Side chain replacements in a nanobody against a Pseudonocardia histidine kinase

The target, a Pseudonocardia histidine kinase or one domain of it: MLAVGNYDGYFTMVNPAFCDALGWSAGELTSLPSWAFLHPDDQHRAVEIIEQTRFDDAGVSTGHVVRMLCRNGSYRWGRWNFRSFPDAELRYWSGTTLSDADSPDPGPPVLVGTWEWDISDNVLTWSDELYRMFDLPDQLPIDYQDFLGHIHPEERHIVDAGIQRSLQSGEEFSDDFRIVHENGRIRWIRAIARLVDEAGGDAQLMFGIAVDITERRERGLP

The starting binder, a nanobody (VHH): QVQLQESGGGLVQAGGSLRLSCKASGITSSNYFTTWYRQAPGKERELVALIDDDGTALTVDSVKGRFTISRDNVQNTVYLEMNNLKPEDTAVYYCNAFGLLEPENYWGQGTQVTVSS

The predicted pose of the binder on its target:
């Protein structure tokens, strides 16, 4: 489940996996503040965490386990991670549904990575989690062509085309794709990214969030 | 301190109608939600409908088209109009308020709705 939220607490974009998990349409999920879709016992904690991290842009906040309201009136456990982008007043959210056997114990954190792409200088800035996700040395200099080199050969053109469409249209990039580690190991990545213009309009940055969904796909989960 | 009081519950025959009221006191104007929940005997409490301070509302599928939530900001009252009532709608109905600026849940004491066949 992937989403973008504003600082007023509204989702401004949700992906199809989010809609399918709860049974709400995108129009319904964006019509009320996000915590309206939480169990009342989880609402207070959710608002506190969001407010405590309003100005934090240092990393991803992880392991937030909440009960989400489904359209049929039931609740489903979800584990959420987010990163705040204070300059844009946006939060990028990634979440997974937990199995019916899961307790409120969140289990081990889902690996969540973030990136910033300076398009004019062709410089990618990756979080430590993203380097781990790609099985690369921390702080290895990476440009856009280096990134594409890690995409599964069958999917490189599709991923590149999707990113180029996002740059041209200003619409968000959202896709699932395979990466290949140097040892040949394959991981599934779910990513969303958005183009953000800097003040003055001369430089363009793309910000994004990614999760490793390999285990979910191996279990047949969305 | 926020206090909520439900009223309008009672006994009604299937196909009938009731209007529940949730009157709030101590709300000092802030973005907040009012939510109707219900709890049948031996069951967990379930959400029925919610409305924000701007009047944007959602209802769950089981009551969609039969129940309507609305608000009167002058009287600080939220209503649940229940039409075409069924025996499975029998429950204690609770209102809840949750504020964005003071993130706390406030509960009413509940009102019984009984729908006879």
């Amino acid at each position: 489940m992937l989403a973008v939220g504003n600082y007023d607490g509204y989702f401004t974009m949700v992906n199809p996996a989010f809609c399918d998990a709860l049974g709400w349409s995108a129009g319904e999920l964006t019509s009320l503040p996000s915590w309206a879709f939480l169990h009342p016992d989880d609402q207070h904690r959710a608002v506190e965490i969001i407010e405590q991290t309003r100005f934090d842009d240092a990393g991803v906040s992880t392991g937030h386990v909440v009960r989400m309201l489904c359209r049929n009136g039931s609740y489903r456990w979800g584990r959420w991670n987010f990163r705040s982008f204070p300059d844009a007043e946006l939060r990028y959210w990634s979440g997974t549904t937990l199995s019916d056997a899961d307790s409120p114990d969140p289990g081990p954190p889902v690996l969540v990575g973030t990136w910033e792409w300076d398009i004019s200088d062709n410089v990618l800035t990756w979080s430590d989690e993203l380097y781990r996700m790609f099985d690369l040395p921390d702080q290895l200099p990476i440009d856009y062509q280096d990134f594409l080199g890690h995409i599964h050969p069958e999917e490189r053109h599709i991923v590149d085309a999707g990113i180029q469409r996002s740059l041209q249209s200003g619409e968000e990039f959202s896709d699932d794709f395979r990466i290949v580690h140097e040892n040949g190991r394959i991981r599934w990545i779910r990513a969303i990214a958005r183009l953000v213009d800097e003040a003055g309009g001369d430089a363009q940055l793309m910000f994004g969030i990614a999760v490793d969904i390999t285990e979910r796909r191996e279990r047949g989960l969305p | 301190q926020v206090q909520l009081q439900e009223s309008g519950g009672g006994l009604v025959q299937a196909g009938g109608s009731l209007r529940l009221s949730c009157k709030a006191s101590g709300i000092t104007s802030s973005n907040y939600f009012t939510t109707w929940y219900r709890q049948a005997p031996g069951k967990e409490r379930e959400l029925v409908a919610l409305i924000d301070d701007d009047g944007t509302a959602l209802t769950v599928d089981s009551v969609k088209g039969r129940f309507t939530i609305s608000r009167d900001n002058v009287q600080n009252t939220v209503y649940l109009e229940m039409n075409n009532l069924k025996p499975e709608d029998t429950a204690v109905y609770y209102c809840n308020a949750f504020g964005l600026l003071e993130p706390e849940n406030y509960w009413g004491q509940g009102t019984q709705v009984t729908v006879s066949s």

The site has an exposed hydrophobic patch, formed by target Trp24, Leu32, Pro33, Trp35, Ala36 and Phe37, beside a helix bearing Pro40, Gln43, His44 and Val47. The nanobody's first two binding loops, CDR1 and CDR2, gather around target Leu32, while CDR3 meets Trp35 and the helix. The framework also takes part, reaching target Pro40, Leu69, Arg71 and Gly73.

Residues are numbered sequentially along each chain, without an antibody numbering scheme. All structures and effects on binding described here are computed rather than measured. Each design is made from the running best, initially the starting nanobody, and compared with it.

Design 1 makes the replacement F98M in CDR3, and the variant is predicted to perform far worse than the running best. Binder Phe98 lies against target Trp35, Gln43, His44 and Val47, whereas the methionine variant cannot be placed reliably. Methionine is hydrophobic too, so the loss suggests that this position needs the shape and rigidity of a ring.

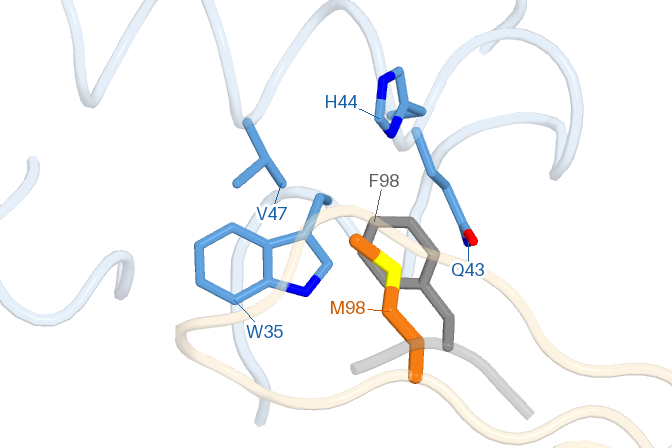
F98M beside target Trp35, Gln43, His44 and Val47, with the old side chain gray, the new one orange and target residues blue. Throughout, dashed lines are the polar contacts of just the one model drawn; the discussion ignores those that don't recur across predictions.

Design 2 combines L58Y in CDR2 with P103V in CDR3. I'd call the pair a heavy loser for predicted binding. Binder Leu58 normally nestles among target Trp24, Glu28, Leu32 and Phe37, while binder Pro103 touches target His44 and Val47 and forms a backbone hydrogen bond to His44. The variant has no dependable bound structure. Tyrosine may crowd the patch, or valine may loosen the loop.

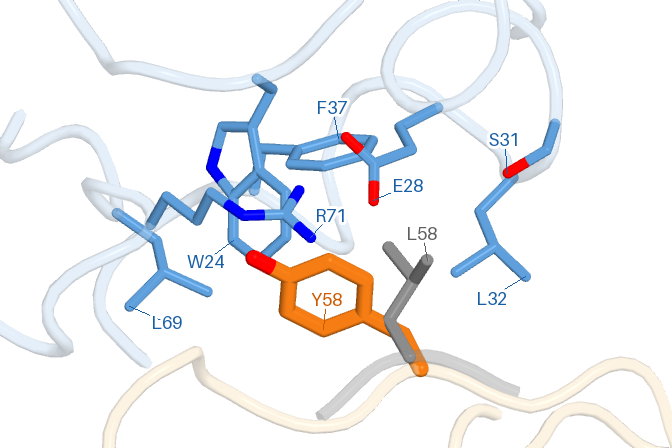
L58Y overlaid on the earlier pose, near target Trp24, Glu28, Leu32 and Phe37.

Design 3 carries L100T and N105D, both in CDR3. According to the structural model, they decrease binding. Binder Leu100 originally touches target Trp35, and binder Asn105 hydrogen-bonds to the backbone of target Pro40. The new contacts are uncertain, but threonine offers less hydrophobic surface, and aspartate lacks the amide with which asparagine donates a hydrogen bond. Either could contribute.

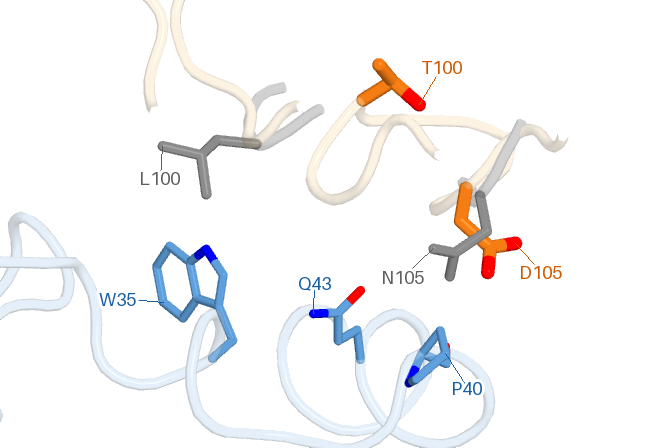
L100T and N105D overlaid on the earlier pose, near target Trp35, Pro40 and Gln43.

Design 4 introduces T56Y in CDR2 and F98Y in CDR3, and is expected to perform much worse than the running best. Binder Thr56 rests on target Ser31 and Leu32, and binder Phe98 lies between target Trp35 and the helix. No convincing complex emerges with the tyrosines. Added bulk at 56 or a poorly accommodated hydroxyl at 98 might be responsible.

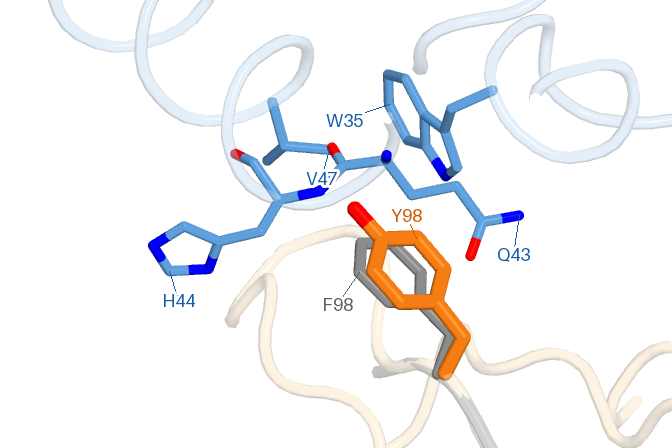
F98Y overlaid on the earlier pose, near target Trp35, Gln43, His44 and Val47.

Design 5 pairs L50W in CDR2 with N105D. I'd call this a loser by a wide margin for modelled binding. The original binder Leu50 meets target Leu32, a natural pairing of aliphatic side chains, but the variant's placement is unresolved. Tryptophan may be too large here, although the loss of the amide at binder position 105 could also explain the result.

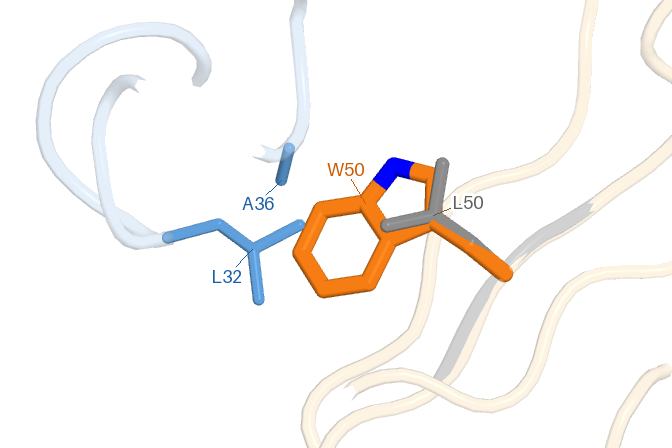
L50W overlaid on the earlier pose, near target Leu32 and Ala36.

Design 6 makes N105I alone, which sharply decreases binding in the model. Binder Asn105 both touches target Pro40 and bonds to its backbone. Isoleucine is of broadly similar size, but its side chain cannot form hydrogen bonds, and the variant finds no secure position. This single replacement suggests that the amide matters.

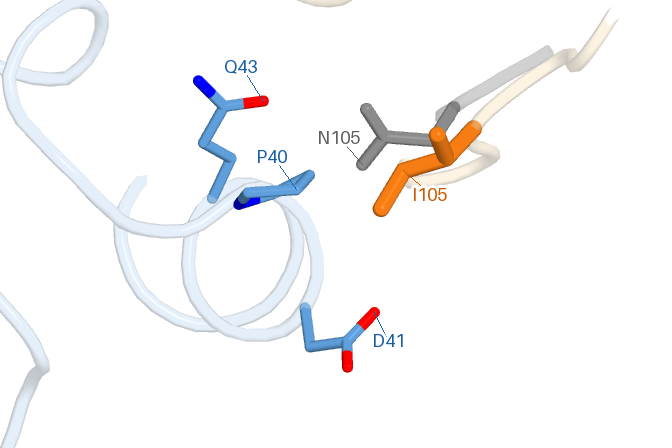
N105I overlaid on the earlier pose, near target Pro40, Asp41 and Gln43.

Design 7 changes CDR3 with L100F and P103V, and is predicted to perform worse than the running best. The old leucine meets target Trp35 and the old proline meets target His44 and Val47, but their successors' contacts cannot be assigned. An aromatic ring could in principle suit Trp35. The cost may instead lie in freeing a backbone that proline restrains, though the pair does not separate these effects.

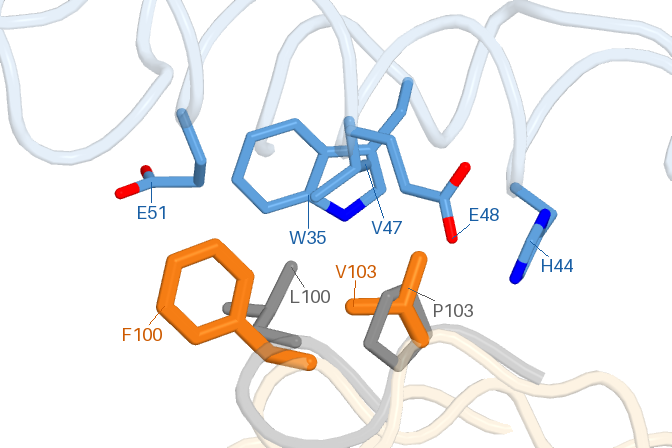
L100F and P103V beside target Trp35, His44, Val47 and Glu48.

Design 8 places T56P and L58N in CDR2. On the prediction, I'd call them a severe loss for binding. The contacts that binder Thr56 and Leu58 make around target Leu32 give way to an uncertain arrangement. Proline may distort the backbone, and asparagine brings a polar group to a largely hydrophobic patch.

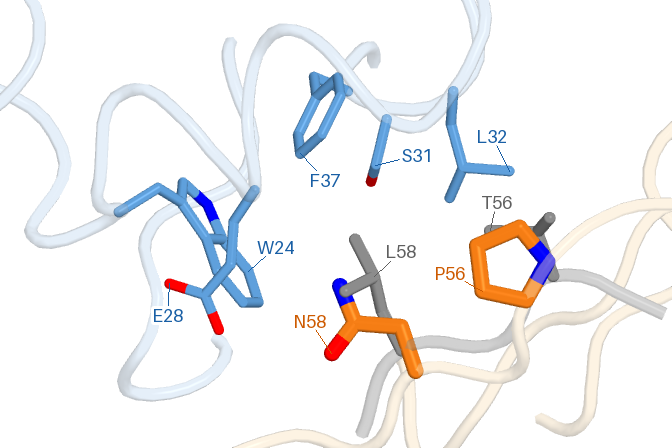
T56P and L58N overlaid on the earlier pose, near target Trp24, Ser31, Leu32 and Phe37.

Design 9 makes D52E and L58T, also in CDR2. According to the model, binding falls greatly. Binder Asp52 and Leu58 both lean on target Leu32 beforehand, and no trustworthy contacts can be read afterward. Glutamate keeps the charge but adds length, while threonine may be too short and polar to cover target Trp24 and Phe37.

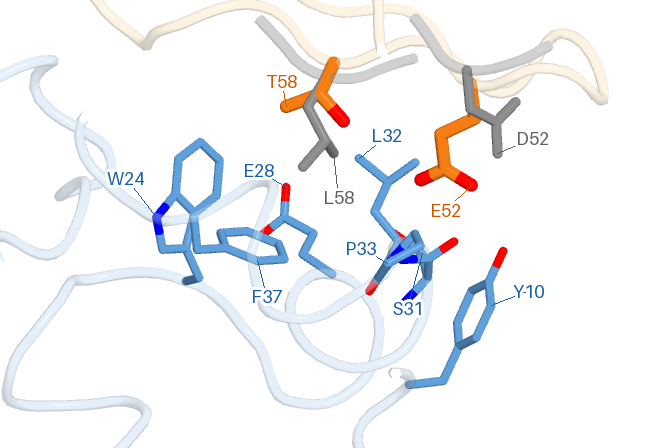
D52E and L58T overlaid on the earlier pose, near target Trp24, Leu32, Pro33 and Phe37.

Design 10 joins F33V in CDR1 to L50Y in CDR2, and its computed performance is far below that of the running best. Binder Phe33 spans target Leu32, Pro33 and Ala36, with binder Leu50 also touching Leu32. The variant does not dock convincingly. Shrinking one side chain and enlarging the other may spoil their joint fit to the patch.

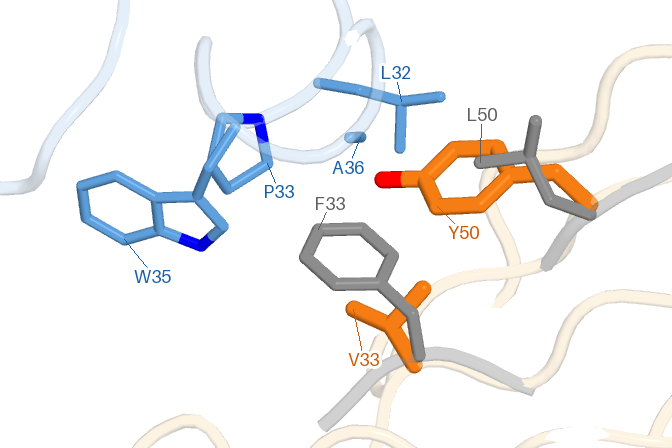
F33V and L50Y overlaid on the earlier pose, near target Leu32, Pro33, Trp35 and Ala36.

Design 11 carries L58F and L100I. I'd call the combination a heavy loser for expected binding. The two binder leucines face the target's Trp24 and Phe37 surface and its Trp35, respectively, and the variant's orientation is in doubt. Both replacements remain hydrophobic, which suggests that shape matters at one or both positions.

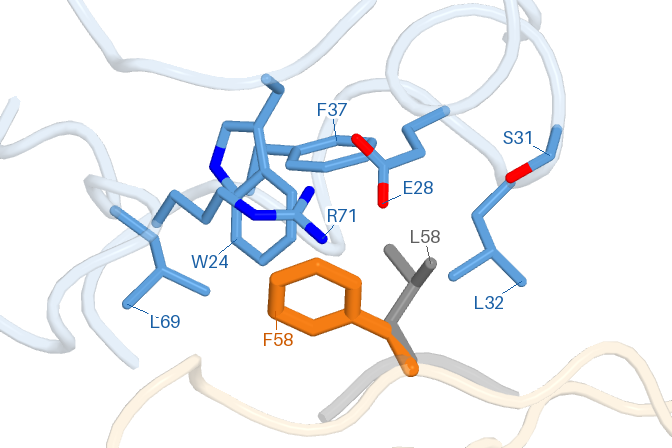
L58F overlaid on the earlier pose, near target Trp24, Glu28, Leu32 and Phe37.

Design 12 makes the single replacement T56W, and modelled binding decreases steeply. The compact binder Thr56 fits against target Ser31 and Leu32, whereas the tryptophan variant lacks a well-defined complex. Together with the loss for the design containing T56Y, this suggests little room for a large ring.

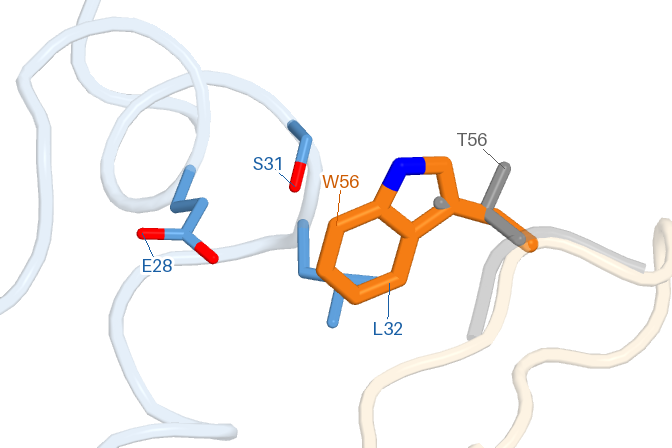
T56W overlaid on the earlier pose, near target Glu28, Ser31 and Leu32.

Design 13 changes CDR3 with L100P and E102Y, and is predicted to perform far better than the running best. Binder Pro100 keeps the leucine's contact with target Trp35. Binder Glu102 had no consistent partner, and Tyr102 only grazes target His44, while binder Pro103 loses its contact with target Val47. These contacts do not explain so large a gain. Proline may favor the bound loop shape, or removing a negative charge may help near an acidic helix. Both replacements are carried forward.

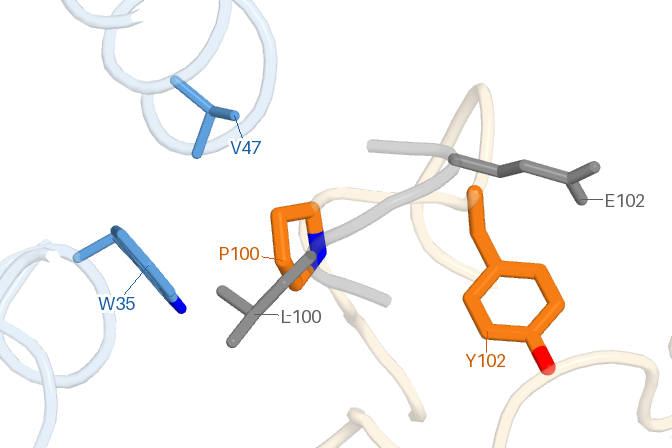
L100P and E102Y beside target Trp35 and Val47.

Design 14 adds L58Y alone. I'd call it a loser for predicted binding, and by a large margin. The fit of binder Leu58 among target Trp24, Glu28, Leu32 and Phe37 gives way to an unreliable placement. Here the loss belongs to tyrosine itself, probably because its ring and hydroxyl exceed the space available.

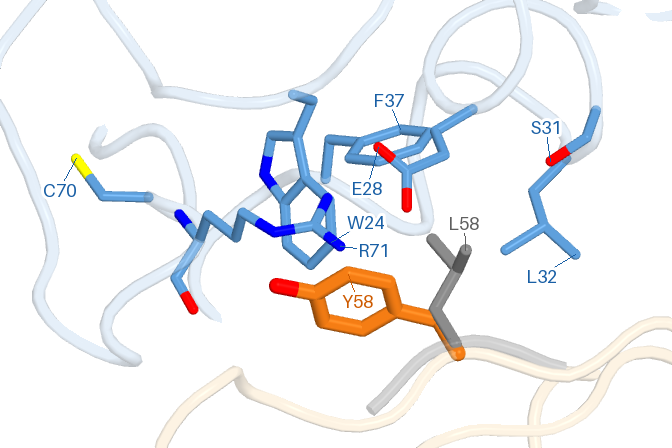
L58Y overlaid on the earlier pose, near target Trp24, Leu32, Phe37 and Arg71.

Design 15 makes P100W, which according to the structural model increases binding. Binder Pro100 touches only target Trp35, but Trp100 also reaches target Pro33 and Val47. Elsewhere, binder Phe33 gains contact with target Gln43, and binder Pro103 settles against target His44 and Val47. The broad indole ring plausibly helps by bridging the patch and the helix. This design becomes the running best.

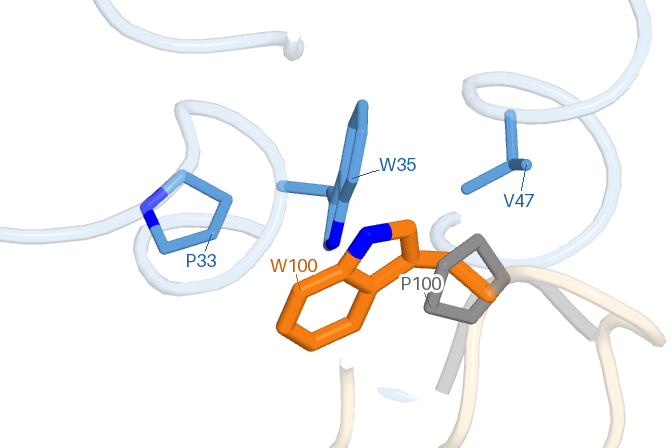
P100W beside target Pro33, Trp35 and Val47.

Design 16 combines L50V with F98D, and is expected to perform far worse than the running best. Binder Leu50 at this stage touches target Leu32 and Ala36, and binder Phe98 retains its seat between target Trp35 and the helix. The variant yields no credible complex. Valine shortens the reach at 50, while aspartate at 98 would remove the ring and put a charge among largely nonpolar surfaces, a likely penalty.

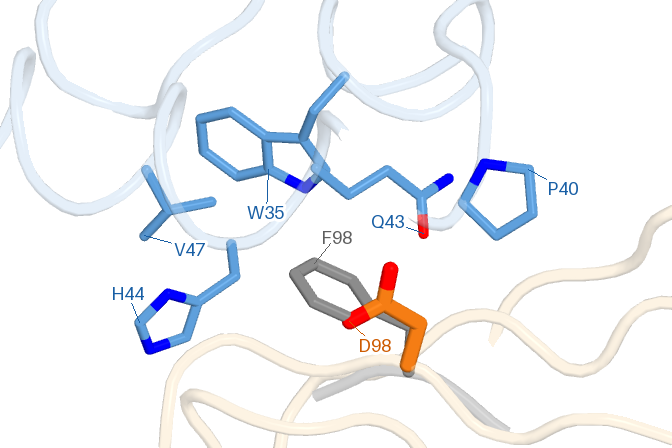
F98D overlaid on the earlier pose, near target Trp35, Gln43, His44 and Val47.

Design 17 makes G99V and E104R in CDR3. I'd call the pair a winner for predicted binding. Neither glycine nor valine at binder position 99 engages the target consistently, and binder Arg104 gives up the faint contact of Glu104 with target His44. However, binder Pro103 now reaches target Glu48, and binder Asn105 gains a hydrogen bond to target Gln43. The benefit therefore seems indirect, perhaps through a stiffer loop or a more suitable charge. Both replacements are kept.

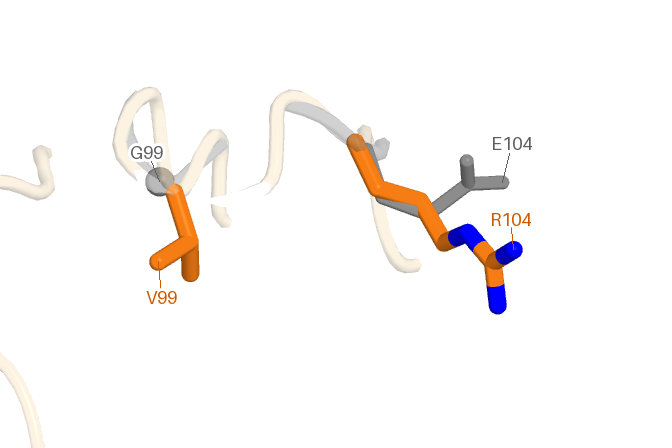
G99V and E104R, with no target residue near enough to be drawn.

Design 18 pairs D52S in CDR2 with P103F in CDR3. In the model, they greatly decrease binding. Binder Ser52 merely brushes target Leu32, against which Asp52 rested. Binder Phe103 keeps the proline's contacts with target Val47 and Glu48 and adds Glu51, but loses His44. Either weakened contact, or the loss of proline's rigidity, could account for the decline, and the running best is unchanged.

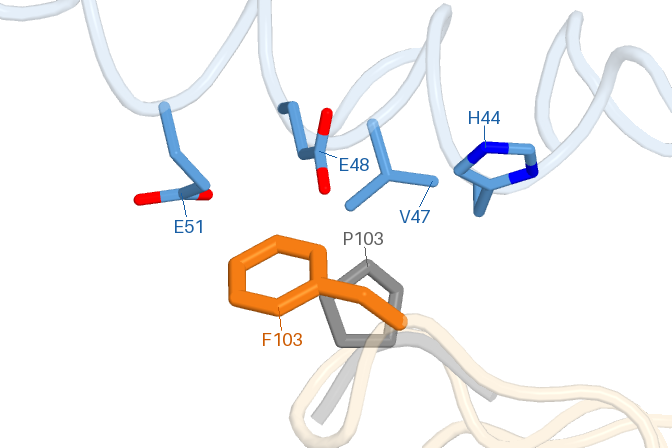
P103F beside target His44, Val47, Glu48 and Glu51.

The overall best is design 17, which differs from the start by G99V, L100W, E102Y and E104R, all in CDR3. It is predicted to bind far better than the starting nanobody, and its interface is modelled with confidence.

Its sequence: QVQLQESGGGLVQAGGSLRLSCKASGITSSNYFTTWYRQAPGKERELVALIDDDGTALTVDSVKGRFTISRDNVQNTVYLEMNNLKPEDTAVYYCNAFVWLYPRNYWGQGTQVTVSS

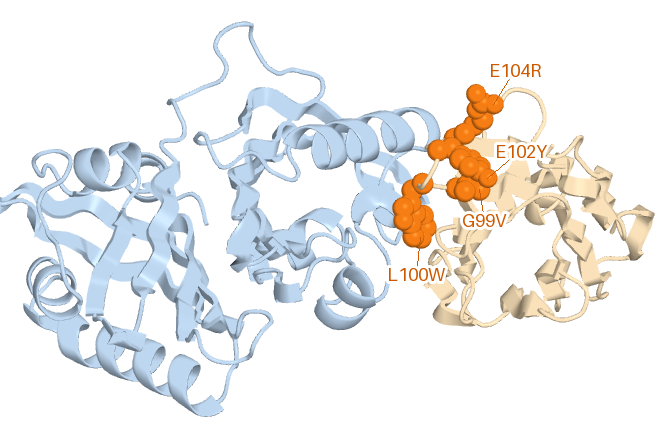
The whole final complex, with the target pale blue, the binder pale orange and side chains that differ from the start as orange spheres.

The predictions favor a binder that covers the target's hydrophobic patch with closely fitted side chains. Binder Leu58 lies against target Trp24, Leu32 and Phe37, binder Leu50, Asp52 and a compact Thr56 surround Leu32, and binder Phe33 covers target Trp35 and Ala36. Toward the helix, they favor the binder's phenyl ring at 98, proline at 103 and an amide at 105 that can bond to target Pro40 and Gln43. The framework contacts persist but are untested, among them binder Tyr37 and Trp107 on target Pro40 and the salt bridge from binder Asp61 to target Arg71.

The predicted room for improvement lies in CDR3. Tryptophan at 100, spanning target Pro33, Trp35 and Val47, is the only gain isolated by a single replacement, and that relative to proline. Binder Val99, Tyr102 and Arg104 are supported only as members of pairs, each of which removes a glutamate from the loop. The clearest things to avoid are tryptophan at 56, tyrosine at 58, methionine at 98 and isoleucine at 105, each of which alone causes a large loss in predicted binding.